# Side-chain changes in a nanobody against a Listeria BIG2 domain-containing protein

The starting design is a nanobody (VHH) set against a patch of strands and loops on a BIG2 domain-containing protein from Listeria monocytogenes. All structures and binding outcomes here come from computation, and none has been measured.

Target sequence, possibly a single domain of the protein: MEPTSVTVDSASKTVKVGETIKITAGVLPSGAPQDVTFTSSDEAKATVANDGTLTGVAKTTSAITVKVKTVSKPSIFKDVSVTVTDA

Starting nanobody: QVQLVESGGGLVQAGGTLKLSCAASGSISSMILMAWYRQAPGKQRELVASISRFGDIYYADSVKGRFTISKDNAENTLYLRMNSLKPEDTAVYYCKAILRRGGIEFVYWGQGTQVTVSS

This is the structural model for those sequences.
């Protein structure tokens, strides 16, 4: 069964410099492979671990994007808008 | 895996200067963020300054112009130079480092060094 969509707990996230929060992702349908990757559009501003842990690195002037792709079919993804604020 | 040890704290008169060091047991060149936090009695721990692997530096408003963060990758040491110290800077100062390796983030904290600024 192939993935058809990625779900996320929020389409946008805000994190303070030096703090961590979590992006929680799922894959539909439930019978499809569930693994995802997370990619930050600007690691100088925010990084994201394989488990969805998002770290604020430097204050953003405009939101950056974390792209959440399915491993089995990378054309199936969801973008999360990320803002990093002062602590 | 990585240990952080702070030093350089102590008792200083208001207006004085201290330089804190945070020695890491491993390479700091790959840390995505290194930072100084402080916690005064009865207060929540707060970020004082940070430096990213990419060179971005942050200072809390309360310390801007007085404190300088820097690091020395060859010595695996993070520094905080504190000038024009005030009694409200009295706190335990903690070093923090965040490493991303193999897609996993590791957070390391030091044990802290006490800074006391006498009025």
């Amino acid at each position: 069964m192939e993935p058809t969509s990625v779900t996320v707990d929020s389409a946008s996230k805000t994190v303070k410099v030096g703090e961590t929060i979590k992006i929680t992702a799922g894959v539909l349908p439930s019978g499809a492979p569930q693994d995802v990757t997370f990619t930050s559009s600007d690691e100088a501003k925010a990084t994201v671990a394989n488990d969805g842990t998002l770290t604020g690195v430097a204050k953003t002037t405009s939101a950056i994007t974390v792209k959440v792709k399915t491993v089995s079919k990378p054309s199936i993804f969801k973008d999360v808008s990320v803002t990093v604020t002062d602590a | 895996q990585v240990q952080l040890v702070e030093s350089g704290g102590g008792l200083v008169q208001a207006g004085g200067t201290l330089k804190l060091s945070c020695a890491a047991s491993g390479s700091i060149s790959s840390m995505i963020l290194m930072a100084w936090y402080r916690q005064a009695p009865g207060k929540q721990r707060e970020l004082v300054a940070s430096i990213s692997r990419f060179g971005d530096i942050y200072y809390a408003d309360s310390v801007k112009g007085r404190f300088t963060i820097s690091k020395d990758n060859a010595e695996n040491t993070l520094y905080l130079r504190m000038n024009s110290l005030k009694p409200e800077d009295t706190a335990v100062y903690y070093c923090k480092a965040i490493l991303r390796r193999g897609g996993i983030e590791f957070v390391y904290w030091g044990q802290g060094t006490q800074v006391t600024v006498s009025s």

Numbering runs sequentially along each chain and follows no antibody scheme. In CDR1, Ile32 rests on target Thr47. In CDR2, Phe54 covers target Glu43 and Ala44, Asp56 meets target Ala58, and Tyr58 lies against target Asp86 and Ala87. Framework Leu47 touches target Val17 and Ala87, while framework Tyr37 and CDR3 Lys96 hydrogen-bond to the backbone of target Gly18.

Further along CDR3, Arg100 forms a salt bridge with target Glu43 and a hydrogen bond to the backbone of target Val48. Gly103 pairs backbone to backbone with target Asn50, and Glu105 lies over target Ala49, hydrogen-bonding to target Thr47 and Thr55.

Each design is compared with the baseline, the best design up to that point.

## Tyr58Lys

The predicted affinity of the Tyr58Lys variant, set against the baseline, comes out far behind. The CDR2 tyrosine lies against Asp86 and Ala87 at the end of the target chain, and with lysine the binder cannot be placed reliably. A positive charge might seem to suit that aspartate, but it apparently cannot replace the ring. The change is dropped.

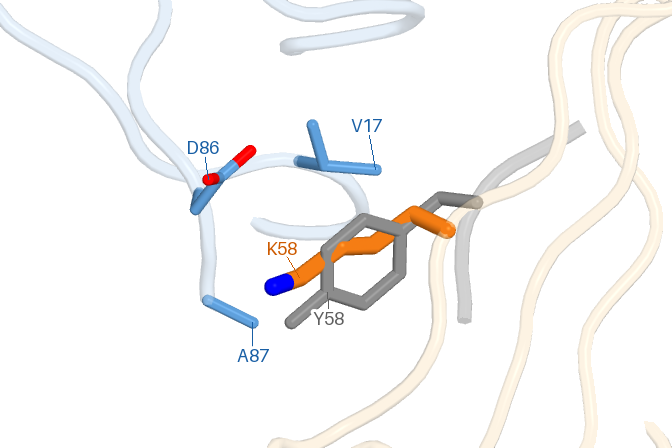
Tyr58Lys near target Val17, Asp86 and Ala87, with the old side chain gray, the new one orange and target residues blue. Dashes in these pictures mark polar contacts in a single prediction; only those that persist from model to model count as bonds in the text.

## Leu33Ile/Phe54Tyr

It would seem that Leu33Ile/Phe54Tyr leaves predicted affinity higher. In CDR1, Leu33 only grazes target Gly18, Gly56 and Val57, whereas isoleucine settles against that valine. In CDR2, Tyr54 keeps the ring's contacts with target Glu43 and Ala44.

Elsewhere, binder Ile32 reaches target Val57, and target Glu19 gains a hydrogen bond from binder Tyr37 and a salt bridge with binder Lys96. This suggests closer seating overall, though neither change can be credited alone. Both enter the baseline.

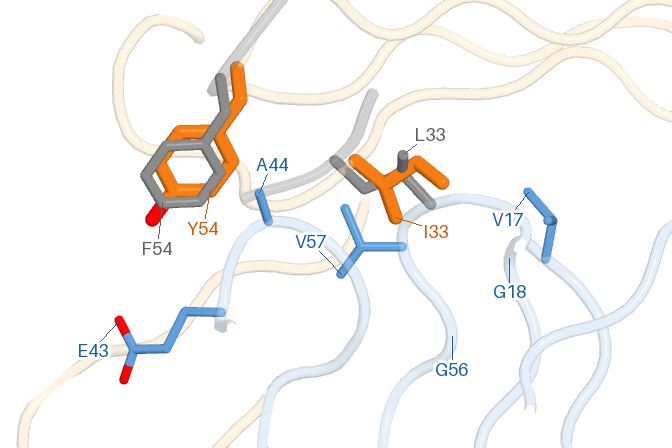
Leu33Ile/Phe54Tyr with target Val17, Gly18, Glu43, Ala44, Gly56 and Val57.

## Ile104Leu

If the binder is given Ile104Leu, it is expected to bind the target better. This CDR3 isoleucine only brushes target Ala49, while leucine rests against Asp51 in a target loop. Moving the branch further from the backbone may help the side chain reach that surface. This design becomes the baseline.

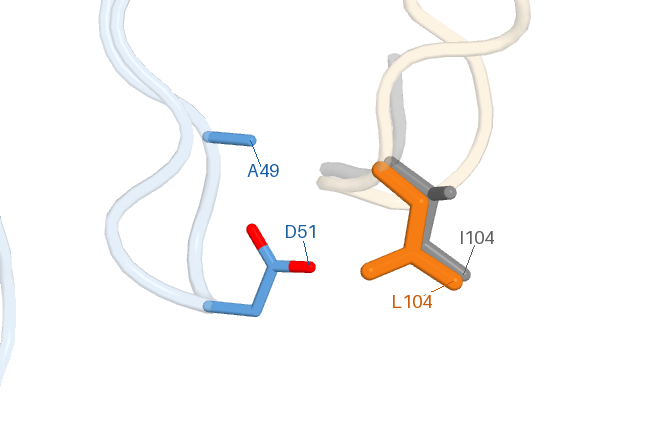
Ile104Leu beside target Ala49 and Asp51.

## Ile32Val

With Ile32Val in place, the target is predicted to be engaged less well than by the baseline. The CDR1 isoleucine spans target Thr47 and Val57. Valine, a carbon shorter, merely skims these and target Thr55, and binder Tyr58 also loses target Ala87. The extra reach appears to matter, so Ile32 stays.

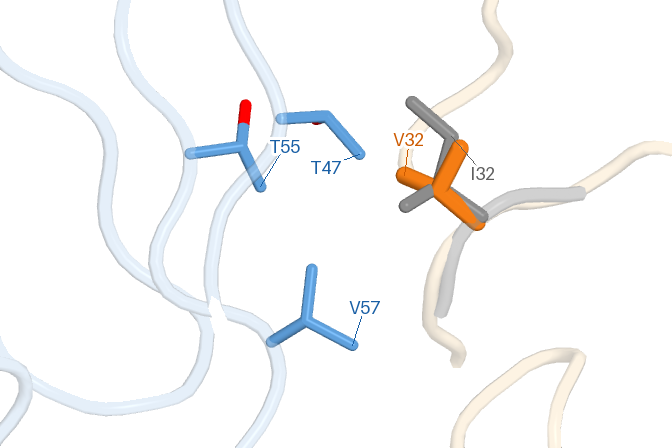
Ile32Val with target Thr47, Thr55 and Val57.

## Glu105Tyr

The computed affinity of the Glu105Tyr variant falls far behind the baseline. The change removes the CDR3 carboxylate that hydrogen-bonds to target Thr47 and Thr55, and no dependable binding arrangement emerges. A rigid ring may fit poorly against these strands, though there are no new contacts to confirm it. The change is set aside.

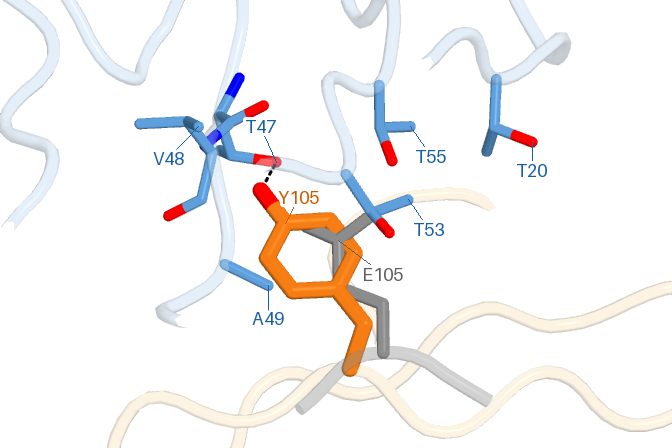
Glu105Tyr with target Thr20, Thr47, Val48, Ala49, Thr53 and Thr55.

## Ile33Tyr/Tyr58Leu

Ile33Tyr/Tyr58Leu would seem to leave predicted affinity far lower. In the baseline, Ile33 sits against target Val57 and Tyr58 against target Asp86 and Ala87, but the variant has no trustworthy placement. Crowding in CDR1, loss of the CDR2 ring, or both could be responsible. Neither change is kept.

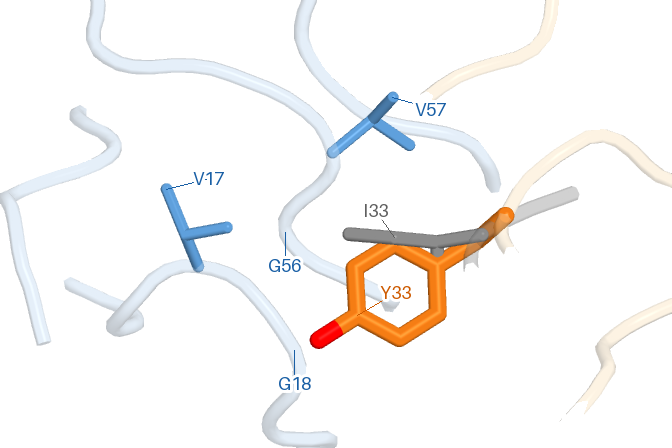
Ile33Tyr near target Val17, Gly18, Gly56 and Val57.

## Asp56Lys/Tyr58Phe

Given Asp56Lys/Tyr58Phe, the binder is expected to bind far worse. One change reverses the CDR2 charge beside target Ala58, and the other removes the hydroxyl from the ring lying on target Asp86 and Ala87. The resulting complex is too uncertain to show which matters more. The baseline stands.

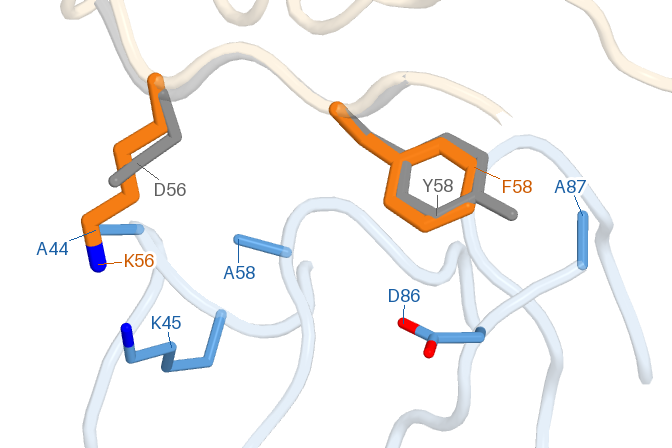
Asp56Lys/Tyr58Phe laid onto the earlier design's pose, with target Ala44, Lys45, Ala58, Asp86 and Ala87.

## Tyr58Phe/Ile98Ser

With Tyr58Phe/Ile98Ser in place, modelled binding is far weaker than the baseline's. Binder Tyr58 again loses its hydroxyl, and serine removes most of the CDR3 side chain that leans on target Thr55. The binder cannot be positioned with confidence. Tyr58Phe is shared with the previous design, which casts suspicion on it without isolating it. Both changes are dropped.

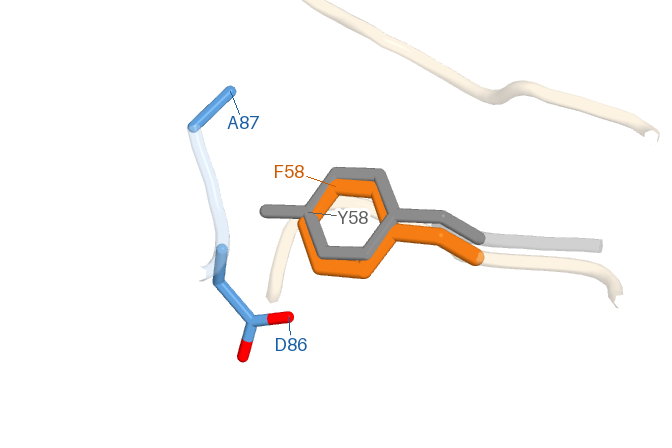
Tyr58Phe beside target Asp86 and Ala87.

## Ser50Met

Set against the baseline, the predicted affinity of Ser50Met comes out far behind. The small CDR2 serine hardly reaches target Val17, and methionine makes firm contact there. Binder Tyr58 also gains that valine, and binder Tyr54 gains target Val57.

However, binder Ile32, Ile33 and Ile98 lose target Thr47, Val57 and Thr55, respectively. The longer side chain may act as a wedge, improving contact locally while lifting the isoleucines away. Ser50 stays.

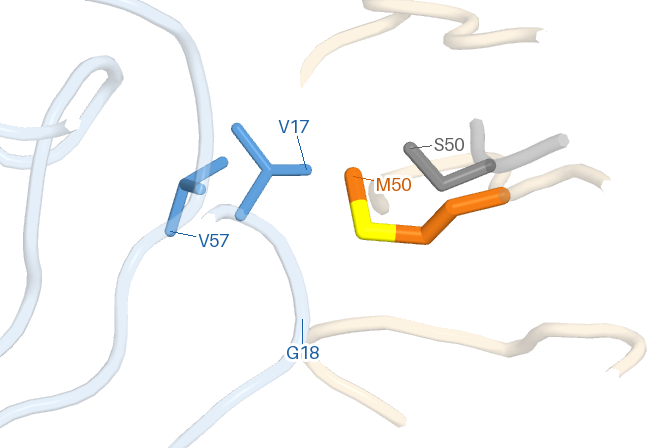
Ser50Met with target Val17, Gly18 and Val57.

## Asp56Trp

It would seem that Asp56Trp lowers computed affinity. Both side chains rest on target Ala58, so the contacts do not explain the loss. The large indole finds no additional partner, and this CDR2 position may simply prefer an acid. The change is not kept.

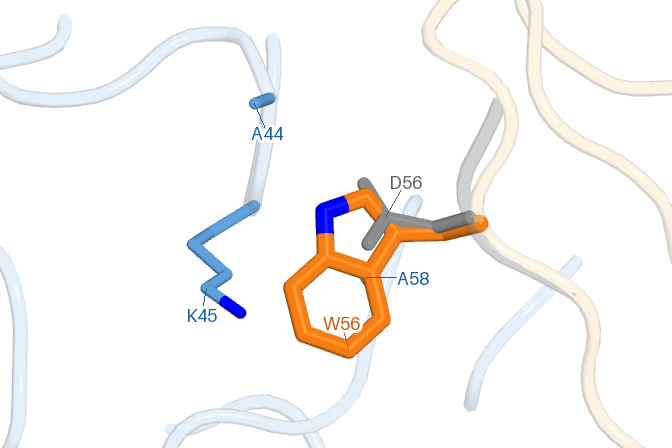
Asp56Trp near target Ala44, Lys45 and Ala58.

## Gly102Val

If the binder is given Gly102Val, it is predicted to bind worse. Glycine and valine alike make only glancing contact with target Asn50. The cost may lie within CDR3, since glycine allows backbone angles that valine resists. Gly102 stays.

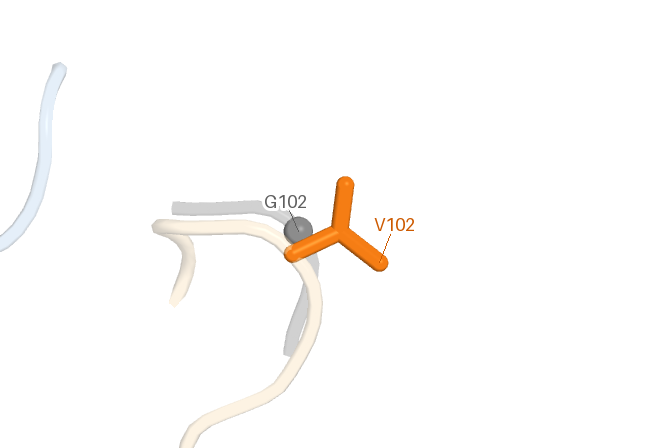
Gly102Val, with no target residue close enough to be drawn.

## Glu105Met

With Glu105Met in place, the target is predicted to be engaged far better than by the baseline. Methionine gives up the hydrogen bonds to target Thr47 and Thr55 and instead lies across target Thr47, Val48, Ala49, Thr53 and Thr55. Binder Tyr54 gains contact with target Val57, and binder Arg100 with target Thr47.

Threonines offer methyl groups as well as hydroxyls, so this strand surface can serve as a nonpolar patch. Flexible methionine probably follows it more closely than tyrosine can, without glutamate's cost of burying a charge. This design becomes the baseline.

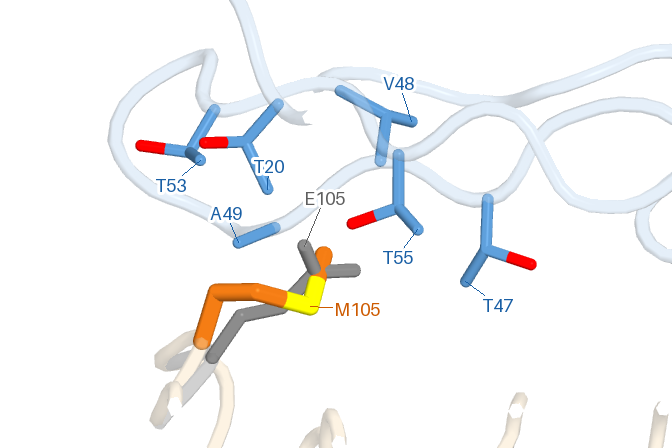
Glu105Met with target Thr20, Thr47, Val48, Ala49, Thr53 and Thr55.

## Asp56Glu

The predicted affinity of the Asp56Glu variant comes out about even with the baseline. The longer acid keeps target Ala58 and adds a salt bridge to target Lys45. Binder Leu104 also recovers its contact with target Asp51, which the current baseline lacks. The bridge may only just repay the cost of shedding water and fixing flexible side chains. Asp56 is retained.

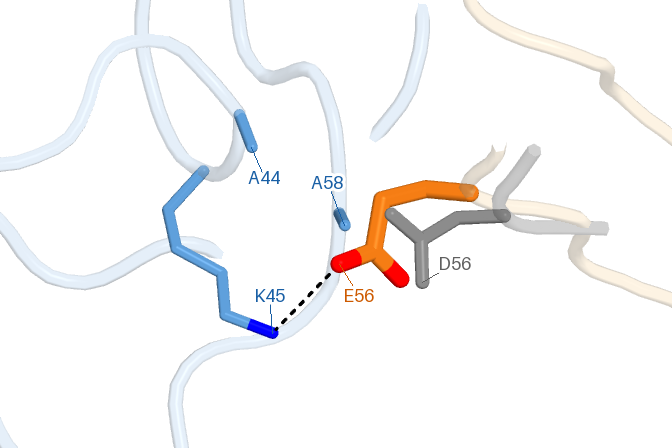
Asp56Glu near target Ala44, Lys45 and Ala58.

## Met105Val

Met105Val would seem to leave modelled affinity lower. Of the strand patch under methionine, valine holds only target Thr53. Binder Arg100 shifts its contact from target Thr47 to Ala49, and binder Tyr54 gains a hydrogen bond to target Glu43, without making up the difference. The position appears to need length as well as nonpolar character. Met105 stays.

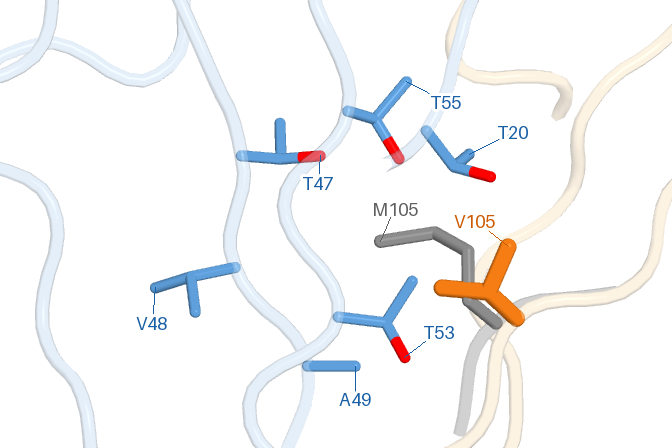
Met105Val with target Thr20, Thr47, Val48, Ala49, Thr53 and Thr55.

## Asp56Tyr/Tyr58Asp

Given Asp56Tyr/Tyr58Asp, the binder is expected to bind far worse. The swap exchanges the acid beside target Ala58 with the ring on target Asp86, and no reliable complex results. Repulsion between the new aspartate and target Asp86 is plausible, as is a penalty for bulk at binder position 56, but the effects cannot be separated. The baseline stands.

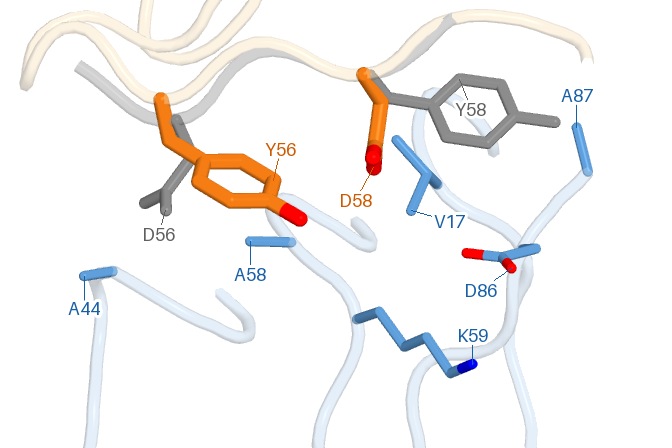
Asp56Tyr/Tyr58Asp laid onto the earlier design's pose, with target Val17, Ala44, Ala58, Lys59, Asp86 and Ala87.

## Gly103Met

With Gly103Met in place, predicted binding is far weaker than the baseline's. The backbone hydrogen bond to target Asn50 survives, and the new side chain adds contact with that residue. Yet binder Met105 loses target Val48, binder Tyr54 loses target Val57, and binder Arg100 trades its packing against target Thr47 for a hydrogen bond. A side chain here seems to disturb how CDR3 sits, so Gly103 stays.

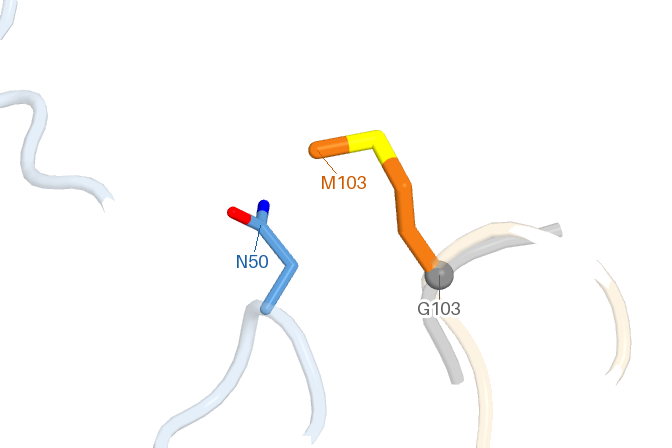
Gly103Met beside target Asn50.

## Arg100Gly

The computed affinity of the Arg100Gly variant, set against the baseline, comes out far behind. Arginine ties CDR3 to the target through the Glu43 salt bridge, the Val48 backbone hydrogen bond and contact with Thr47. Glycine makes no lasting contact, and binder Tyr54 loses target Val57. The arginine appears to be an anchor and is retained.

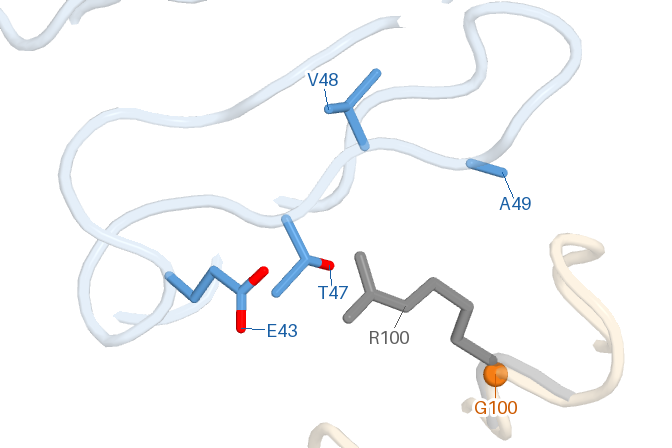
Arg100Gly with target Glu43, Thr47, Val48 and Ala49.

## The resulting design

The best design carries Leu33Ile/Phe54Tyr/Ile104Leu/Glu105Met. It is predicted to bind far better than the start, and its interface is modelled with confidence.

Final nanobody: QVQLVESGGGLVQAGGTLKLSCAASGSISSMIIMAWYRQAPGKQRELVASISRYGDIYYADSVKGRFTISKDNAENTLYLRMNSLKPEDTAVYYCKAILRRGGLMFVYWGQGTQVTVSS

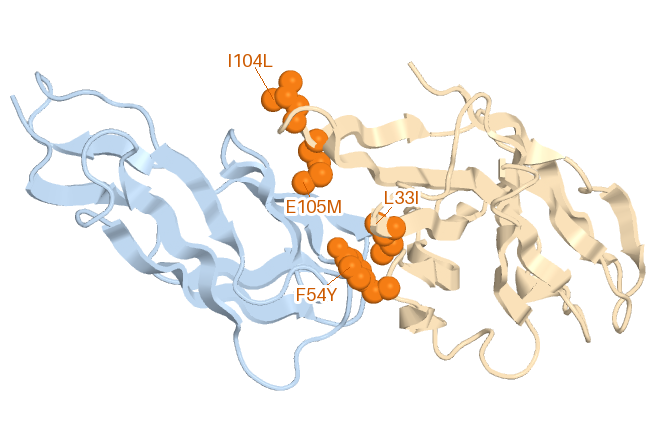
The whole final complex, with the target pale blue, the binder pale orange and the side chains that differ from the start as orange spheres.

## What this target wants from a binder

The predictions favor nonpolar cover over the target surface from Thr47 to Val57. At binder position 105, long, flexible methionine does better than an acid, a short branched residue or tyrosine. Isoleucines at binder positions 32, 33 and 98 extend that cover, though only Ile32 is tested alone. Leucine is preferred to isoleucine at 104, even though its contact with target Asp51 comes and goes.

Polar contacts surround this patch. Binder Arg100 holds target Glu43 and the Val48 backbone, and binder Tyr37 and Lys96 meet target Gly18 and Glu19. In CDR2, the favored design has an aromatic ring at 54, an acid at 56, where aspartate and glutamate do about equally well, and tyrosine at 58. Every design replacing Tyr58 fares far worse, although most also carry another change.

The predictions argue against trimming binder Ile32, Arg100 or Met105, and against adding bulk at binder Ser50, Gly102 or Gly103 or a large ring at 56. An extra contact is unlikely to help if it comes at the cost of packing elsewhere in the interface.